A helical minibinder against the ascorbate-specific PTS system EIIA component

This site asks a binder to cover exposed leucine, valine and isoleucine side chains while also accommodating the histidines, tyrosine and charged residues around them. Burying hydrocarbon is generally favorable, but a polar group that loses its water needs a new partner. The target is the ascorbate-specific PTS system EIIA component from Actinomycetes. Every structure and outcome here is a model's prediction, with no experiment behind it.

Target sequence: MTATPDPVPSPELLGTRIAATDWTDAVRAAGQLLVDAGRCTTGYVEAMQDAVRDLGPYMVVAPGVAMPHARPESGVLAPGVAIVTLASPVAFGHAANDPVDLVIAFAAIDKDAHLATLQRIVSLIQDDATLGALRSAPDETTAAAILRDHHDPALNPSRSQQ

Starting binder: SEEEEEEEEEEEEEEIRIQLKIQAELRIHRLRKEKAKTDDPKIIELIDKAIELLKKFIKKQEKELRRIARRRAARQ

The two are predicted to dock like this:
């Protein structure tokens, strides 16, 4: 892992057009990518679901977008961001931002990494063109390319439009 | 323990306030984009009022987060 989080998930941390029957299933789909990549335990995925049950859908931060996460002590093993788009949107119960079709789950090892990861996800969410392209991506390779283009213009100052 | 429960409750409050702040910031971002797409002065005025309320809400979250940080530092 680099000293800063890599903002472009590799294809094994991406899921496109994932079938999910409800929000519990949607969180599991994103969380399982983190588990399979060795970034967290299944207990961490359960903690993310418990946060929605216990505290409500405060992690649904923008129309159609949820950012599930939990405390590192609940099972973070390594930093990671998993991004899934859903074949059909699901309700989390958020009064303004439901239904959700884009789930960005993350695991961070400490508070500084947590805040840095949040800021990078917020930057992504603010990029309407990137989100639109992600929602239309047919496969994980295309989704990875879309995310790379977002990252490269933002971090390569020789590209001056934005 | 009581110490662990207090720390956990404080961390939950901190995280909720961070997320509420993020929601408000993202909503301001969307409202600014909508404002740029219109020249209807009634719509612009409504958007500006909404943005001002959201900015006040954000300031409240920031103040409470600073209070949490001060309480945590005092326990050190």
């Amino acid at each position: 892992m680099t000293a800063t989080p890599d903002p472009v998930p590799s294809p094994e941390l991406l899921g496109t057009r994932i079938a999910a029957t409800d929000w519990t299933d949607a969180v599991r789909a994103a969380g399982q990518l983190l588990v399979d990549a060795g970034r967290c335990t299944t207990g961490y995925v359960e903690a993310m679901q418990d946060a929605v049950r216990d505290l409500g859908p405060y992690m649904v931060v923008a129309p159609g977008v949820a950012m599930p996460h939990a405390r590192p002590e609940s099972g973070v093993l390594a930093p990671g961001v998993a991004i899934v788009t859903l074949a059909s949107p699901v309700a989390f119960g958020h009064a303004a931002n439901d239904p959700v079709d884009l789930v960005i789950a993350f695991a961070a090892i400490d508070k500084d990494a947590h805040l840095a990861t949040l800021q990078r996800i917020v930057s992504l969410i603010q990029d309407d063109a990137t989100l639109g392209a992600l929602r239309s991506a047919p496969d994980e390779t295309t989704a990875a390319a879309i995310l790379r283009d977002h990252h490269d213009p933002a971090l390569n100052p020789s590209r001056s439009q934005q | 323990s009581e110490e662990e429960e207090e720390e956990e409750e404080e961390e939950e409050e901190e995280e909720i306030r961070i997320q509420l702040k993020i929601q408000a910031e993202l909503r301001i971002h969307r409202l600014r984009k909508e404002k740029a797409k219109t020249d209807d002065p009634k719509i612009i005025e409504l958007i500006d009022k909404a943005i001002e309320l959201l900015k006040k809400f954000i300031k409240k979250q920031e103040k409470e987060l600073r209070r949490i940080a001060r309480r945590r530092a005092a326990r050190q």

The binder has 76 residues in two helices, and the first supplies nearly all of the interface. Each mutant is built on the running best and compared with it, beginning with the starting design.

Following I18L, predicted binding to the target is essentially unaltered. The isoleucine only grazes target L115 and L118, whereas leucine settles against L118. Elsewhere, binder E8 loses its salt bridge to target R71, so a gain and a loss may cancel. I18 stays.

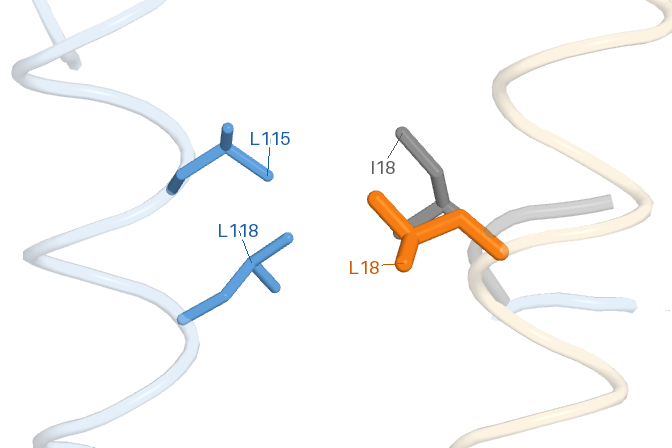
Binder I18L, with the old side chain in gray, the new one in orange, and target L115 and L118 in blue. Each close-up shows one of several predicted models, with close polar atoms joined by dashes; the discussion ignores those that don't recur across predictions.

With E15H, the computed affinity falls sharply. The glutamate lies against target Y58 and H69 and hydrogen bonds to H69 and H114. Histidine loses those bonds and merely brushes Y58, A70 and H114. A rigid, largely neutral ring seems a poor substitute for a carboxylate beside the target's histidines.

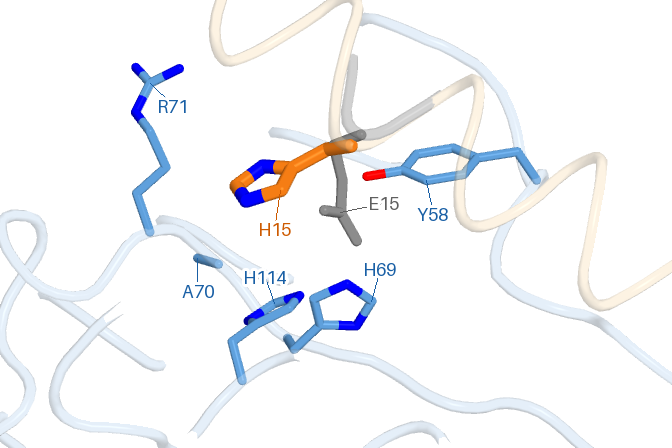
Binder E15H with target Y58, H69, A70 and H114.

The modeled complex suggests that I18V loosens binding relative to the running best. Valine, a carbon shorter, keeps a glancing contact with target L118 and no longer reaches L115. Even this light hydrophobic coverage may be worth something.

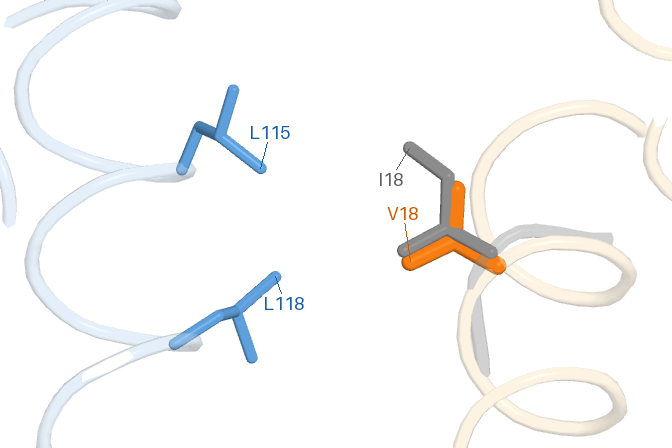
Binder I18V with target L115 and L118.

For I22L, the predicted direction of binding is downward. The isoleucine rests on a hydrophobic patch formed by target V61, L118 and V122. Leucine has the same volume but branches farther from the backbone, and it loses V61, which suggests that shape matters here.

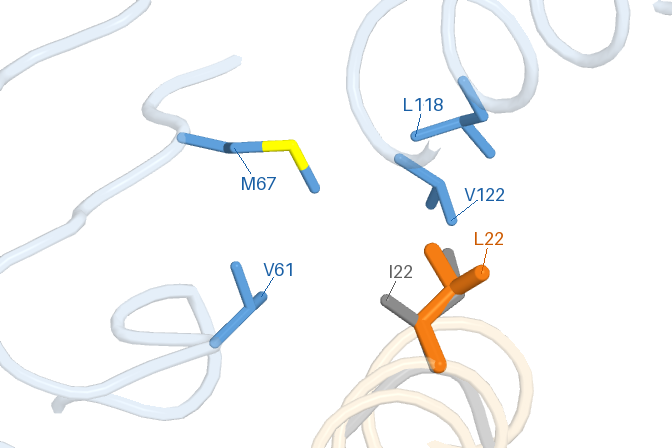
Binder I22L with target V61, L118 and V122.

Following Q23R, modeled binding is greatly reduced. The glutamine sits against target V61 and hydrogen bonds to H94 and the backbone of Y58. Arginine preserves all but the H94 bond. Its side chain can donate hydrogen bonds but cannot accept them, which may make it a poor partner for that histidine.

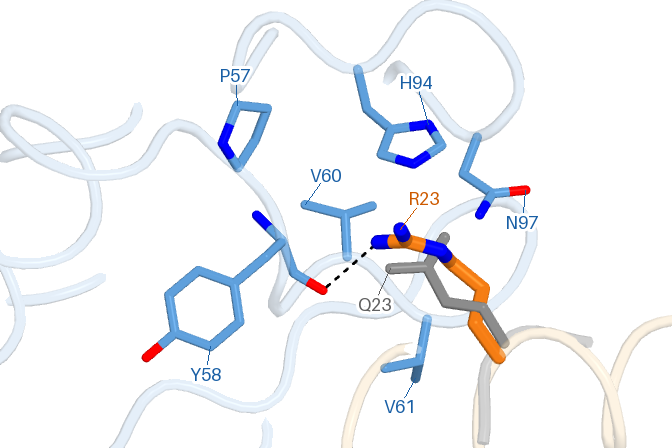
Binder Q23R with target Y58, V61 and H94.

With R30L, the expected affinity falls. Arginine and leucine both lean on target P63, so the contacts do not explain the loss. Arginine's length or charged tip may suit this loop better than a compact hydrocarbon does.

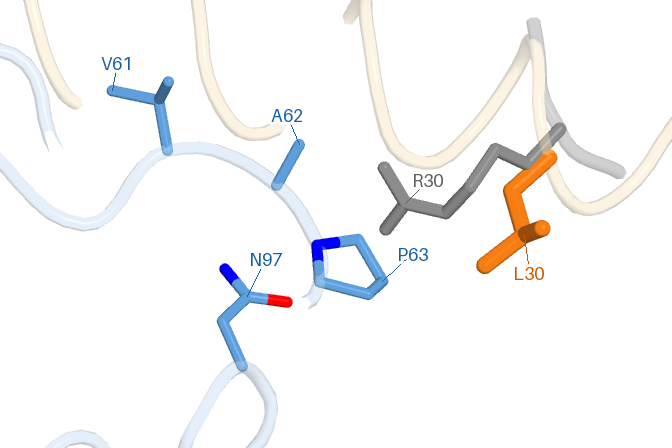
Binder R30L with target V61, A62, P63 and N97.

The model suggests that Q23W loosens binding considerably. Tryptophan still covers target V61, but the hydrogen bonds to Y58 and H94 are gone. Binder E11 also loses its salt bridge to target R71, and binder I16 comes off target Y58, as though the bulky ring disturbs the seating of the helix.

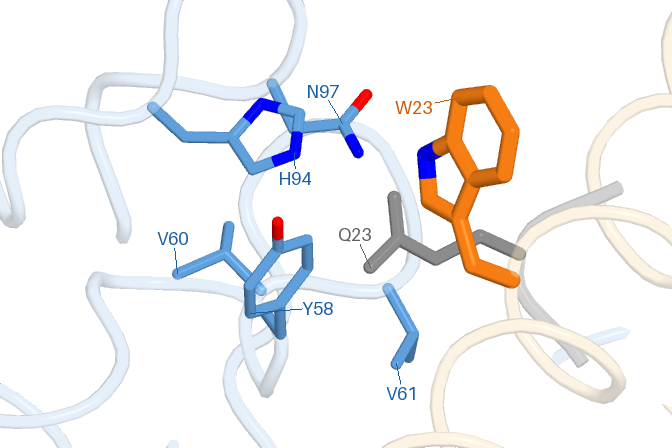
Binder Q23W with target Y58, V61 and H94.

For E15Q, computed binding moves downward. The amide still hydrogen bonds to target H69 and H114, but no longer fits closely against Y58 and H69. Keeping the bonds may be why it suffers less than histidine did, while the remaining deficit could reflect the missing charge or the looser fit.

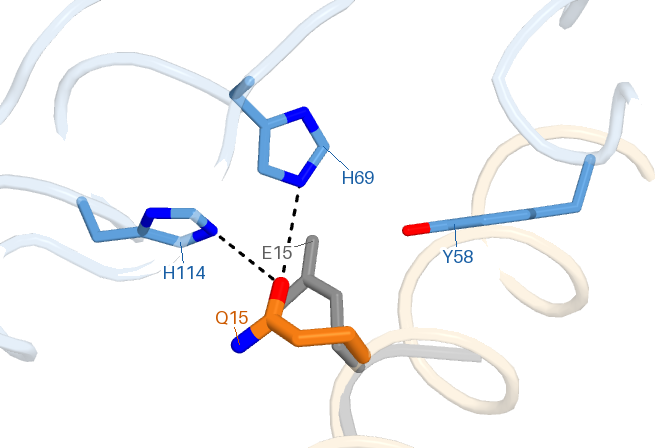
Binder E15Q with target Y58, H69 and H114.

Following L26K, predicted binding is severely reduced. The leucine nestles among target V61, I125 and Q126. The mutant cannot be placed reliably on the target, so its contacts are unknown, but the cost of burying a charge on this mostly nonpolar surface is a likely cause.

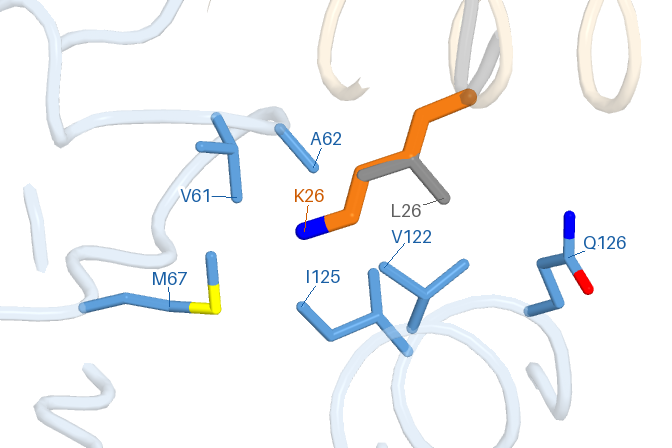
Binder L26K, laid onto the earlier design's pose, with target V61, I125 and Q126.

With R30M, the modeled affinity drops steeply. Methionine retains the contact with target P63, yet farther along the helix binder E8 loses its salt bridge to target R71 and binder I16 leaves target Y58. How the effect travels is unclear, but neither hydrophobic replacement matches arginine.

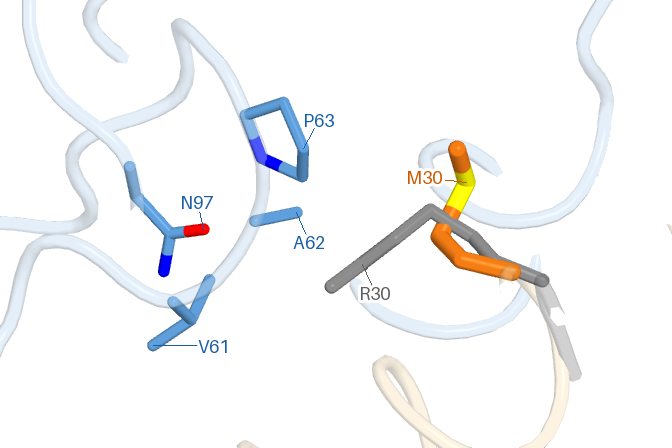
Binder R30M with target V61, A62, P63 and N97.

The modeled complex suggests that Q19M tightens binding substantially. The glutamine lies against target Y58 and H69 and hydrogen bonds to H69. Methionine gives up that bond, stays against both rings and also reaches target L118. A flexible nonpolar chain probably fills this space better and is cheaper to strip of water. This mutant becomes the running best.

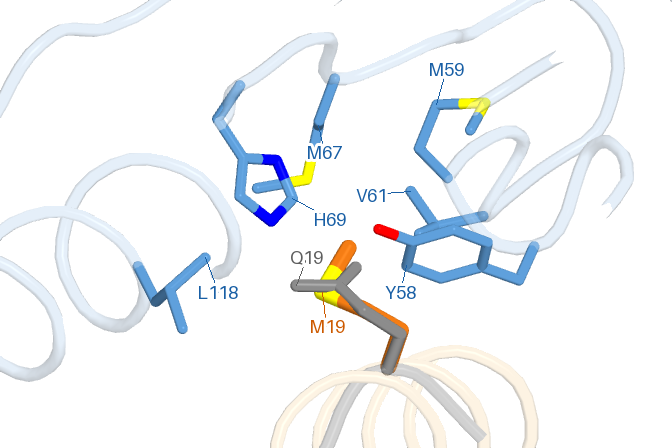
Binder Q19M with target Y58, H69 and L118.

For I22V, now made alongside M19, predicted binding shows no real movement. Valine, like isoleucine, contacts target V61, L118 and V122. Both branch at the beta carbon, which may be what the earlier leucine lacked. The running best keeps I22.

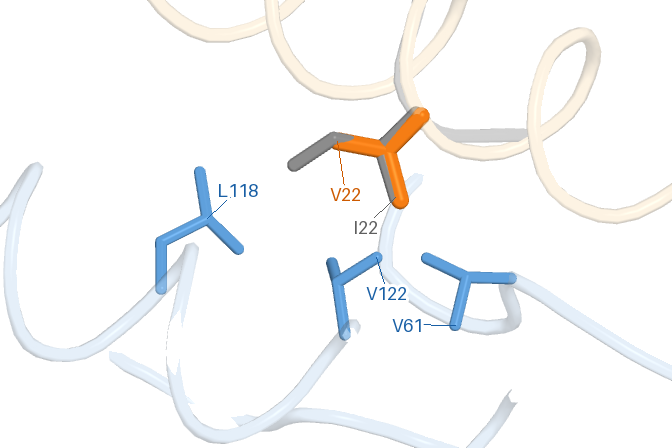
Binder I22V with target V61, L118 and V122.

Following E25D, computed binding is much the same. The glutamate only skims target Q126, and the shorter aspartate makes no lasting contact. There is apparently little to lose here, and the mutation is not kept.

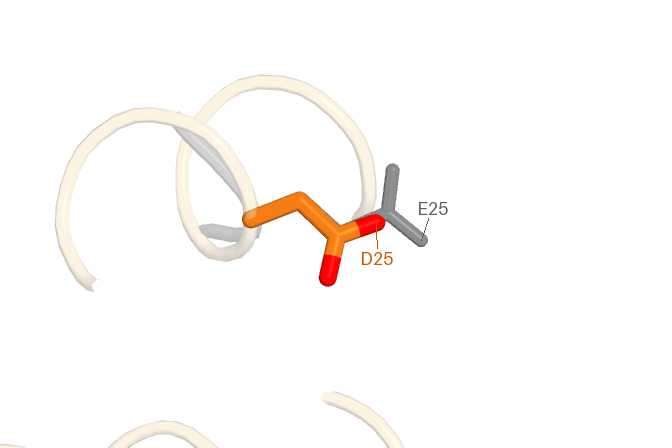
Binder E25D, with no target residue near enough to draw.

With E8Q, the expected affinity stays about where it was. The salt bridge to target R71 gives way to a faint contact. That pairing seems dispensable, perhaps because binder E11 also offers R71 a carboxylate. E8 remains.

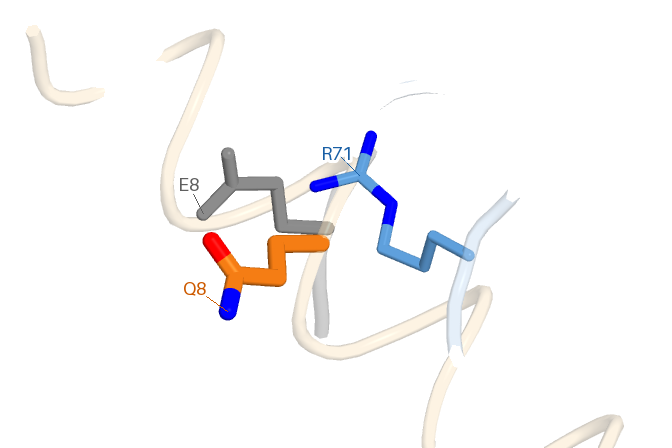
Binder E8Q with target R71.

The model suggests that A74G does not appreciably change binding. This position is near the end of the binder's second helix, where neither residue engages the target consistently, and glycine's added flexibility probably costs little. The alanine is retained.

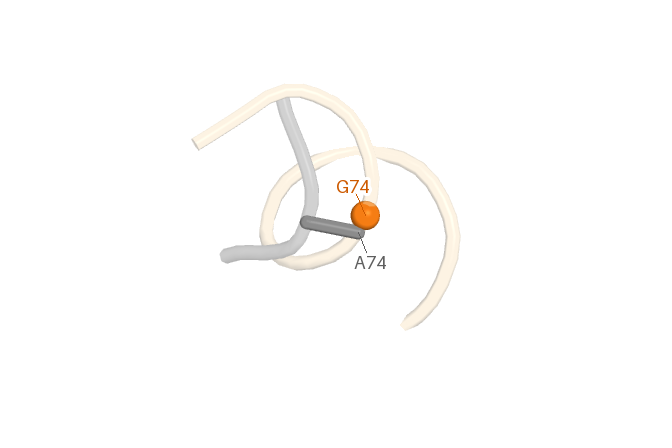
Binder A74G, with no target residue within drawing range.

For M19W, predicted binding heads sharply downward. Methionine fits among target Y58, H69 and L118, whereas the tryptophan mutant yields no trustworthy arrangement of the complex. The space that accepts a slender chain is presumably too tight for a rigid indole.

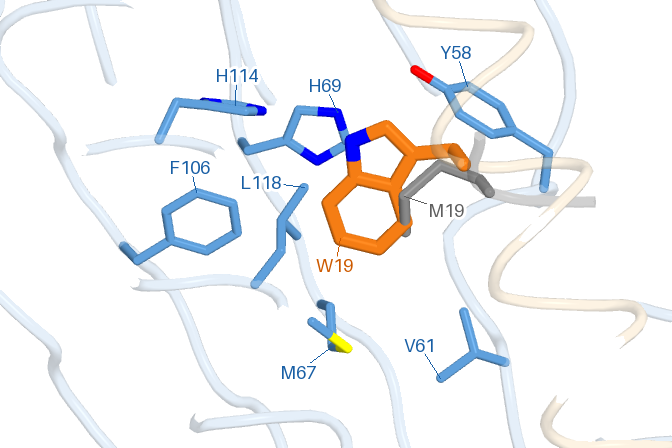
Binder M19W with target Y58, H69, F106 and L118.

Following E15N, modeled binding is about unchanged. In the running best, the glutamate rests against target H69 and H114 and hydrogen bonds to both. Asparagine keeps those bonds and adds one to target Y58, which may offset the loss of charge and close packing. It is not carried forward.

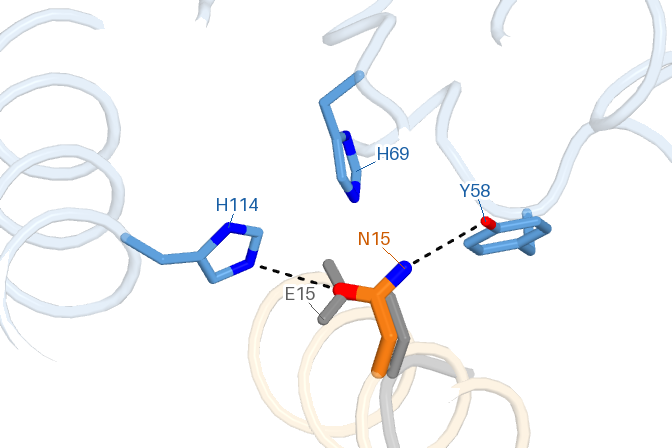
Binder E15N with target Y58, H69 and H114.

With E15D, the predicted affinity rises. Aspartate lets go of target H114, but it both hydrogen bonds to and sits snugly against Y58 and H69. It combines asparagine's short reach with glutamate's charge, and the series suggests that each helps, although histidine and glutamine were tried before M19 was present. This mutant becomes the running best.

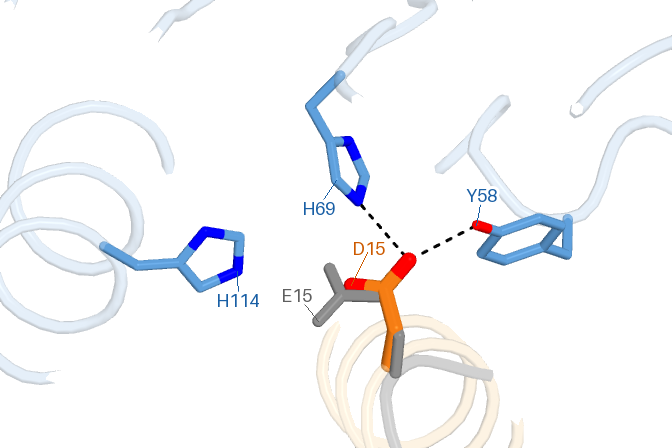
Binder E15D with target Y58, H69 and H114.

The best design overall carries Q19M and E15D. Its interface is modeled with confidence, and it is predicted to bind far better than the starting design.

Final binder: SEEEEEEEEEEEEEDIRIMLKIQAELRIHRLRKEKAKTDDPKIIELIDKAIELLKKFIKKQEKELRRIARRRAARQ

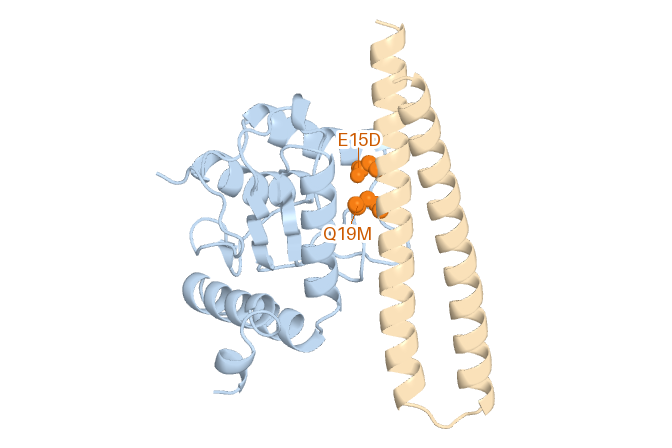
The whole final complex, with the target in pale blue, the binder in pale orange, and the changed side chains D15 and M19 as orange spheres.

The predictions favor a helix that intersperses fitted hydrophobic side chains with well-placed polar ones, and binder positions 15, 19, 22, 23, 26 and 30 appear to carry the interface. Position 15 does best with a short carboxylate directed at target Y58 and H69, and position 19 with a flexible nonpolar chain spanning those rings and L118. Position 22 prefers a beta-branched residue on target V61, L118 and V122. Glutamine suits position 23, where it links target H94 and the Y58 backbone. Leucine is favored at 26, against target V61 and I125, and arginine at 30, beside target P63.

The models disfavor histidine or glutamine at binder position 15, valine at 18, tryptophan at 19 or 23, leucine at 22, arginine at 23, lysine at 26, and leucine or methionine at 30. Binder positions 8, 25 and 74 tolerate the modest mutations tried, with no predicted gain in binding.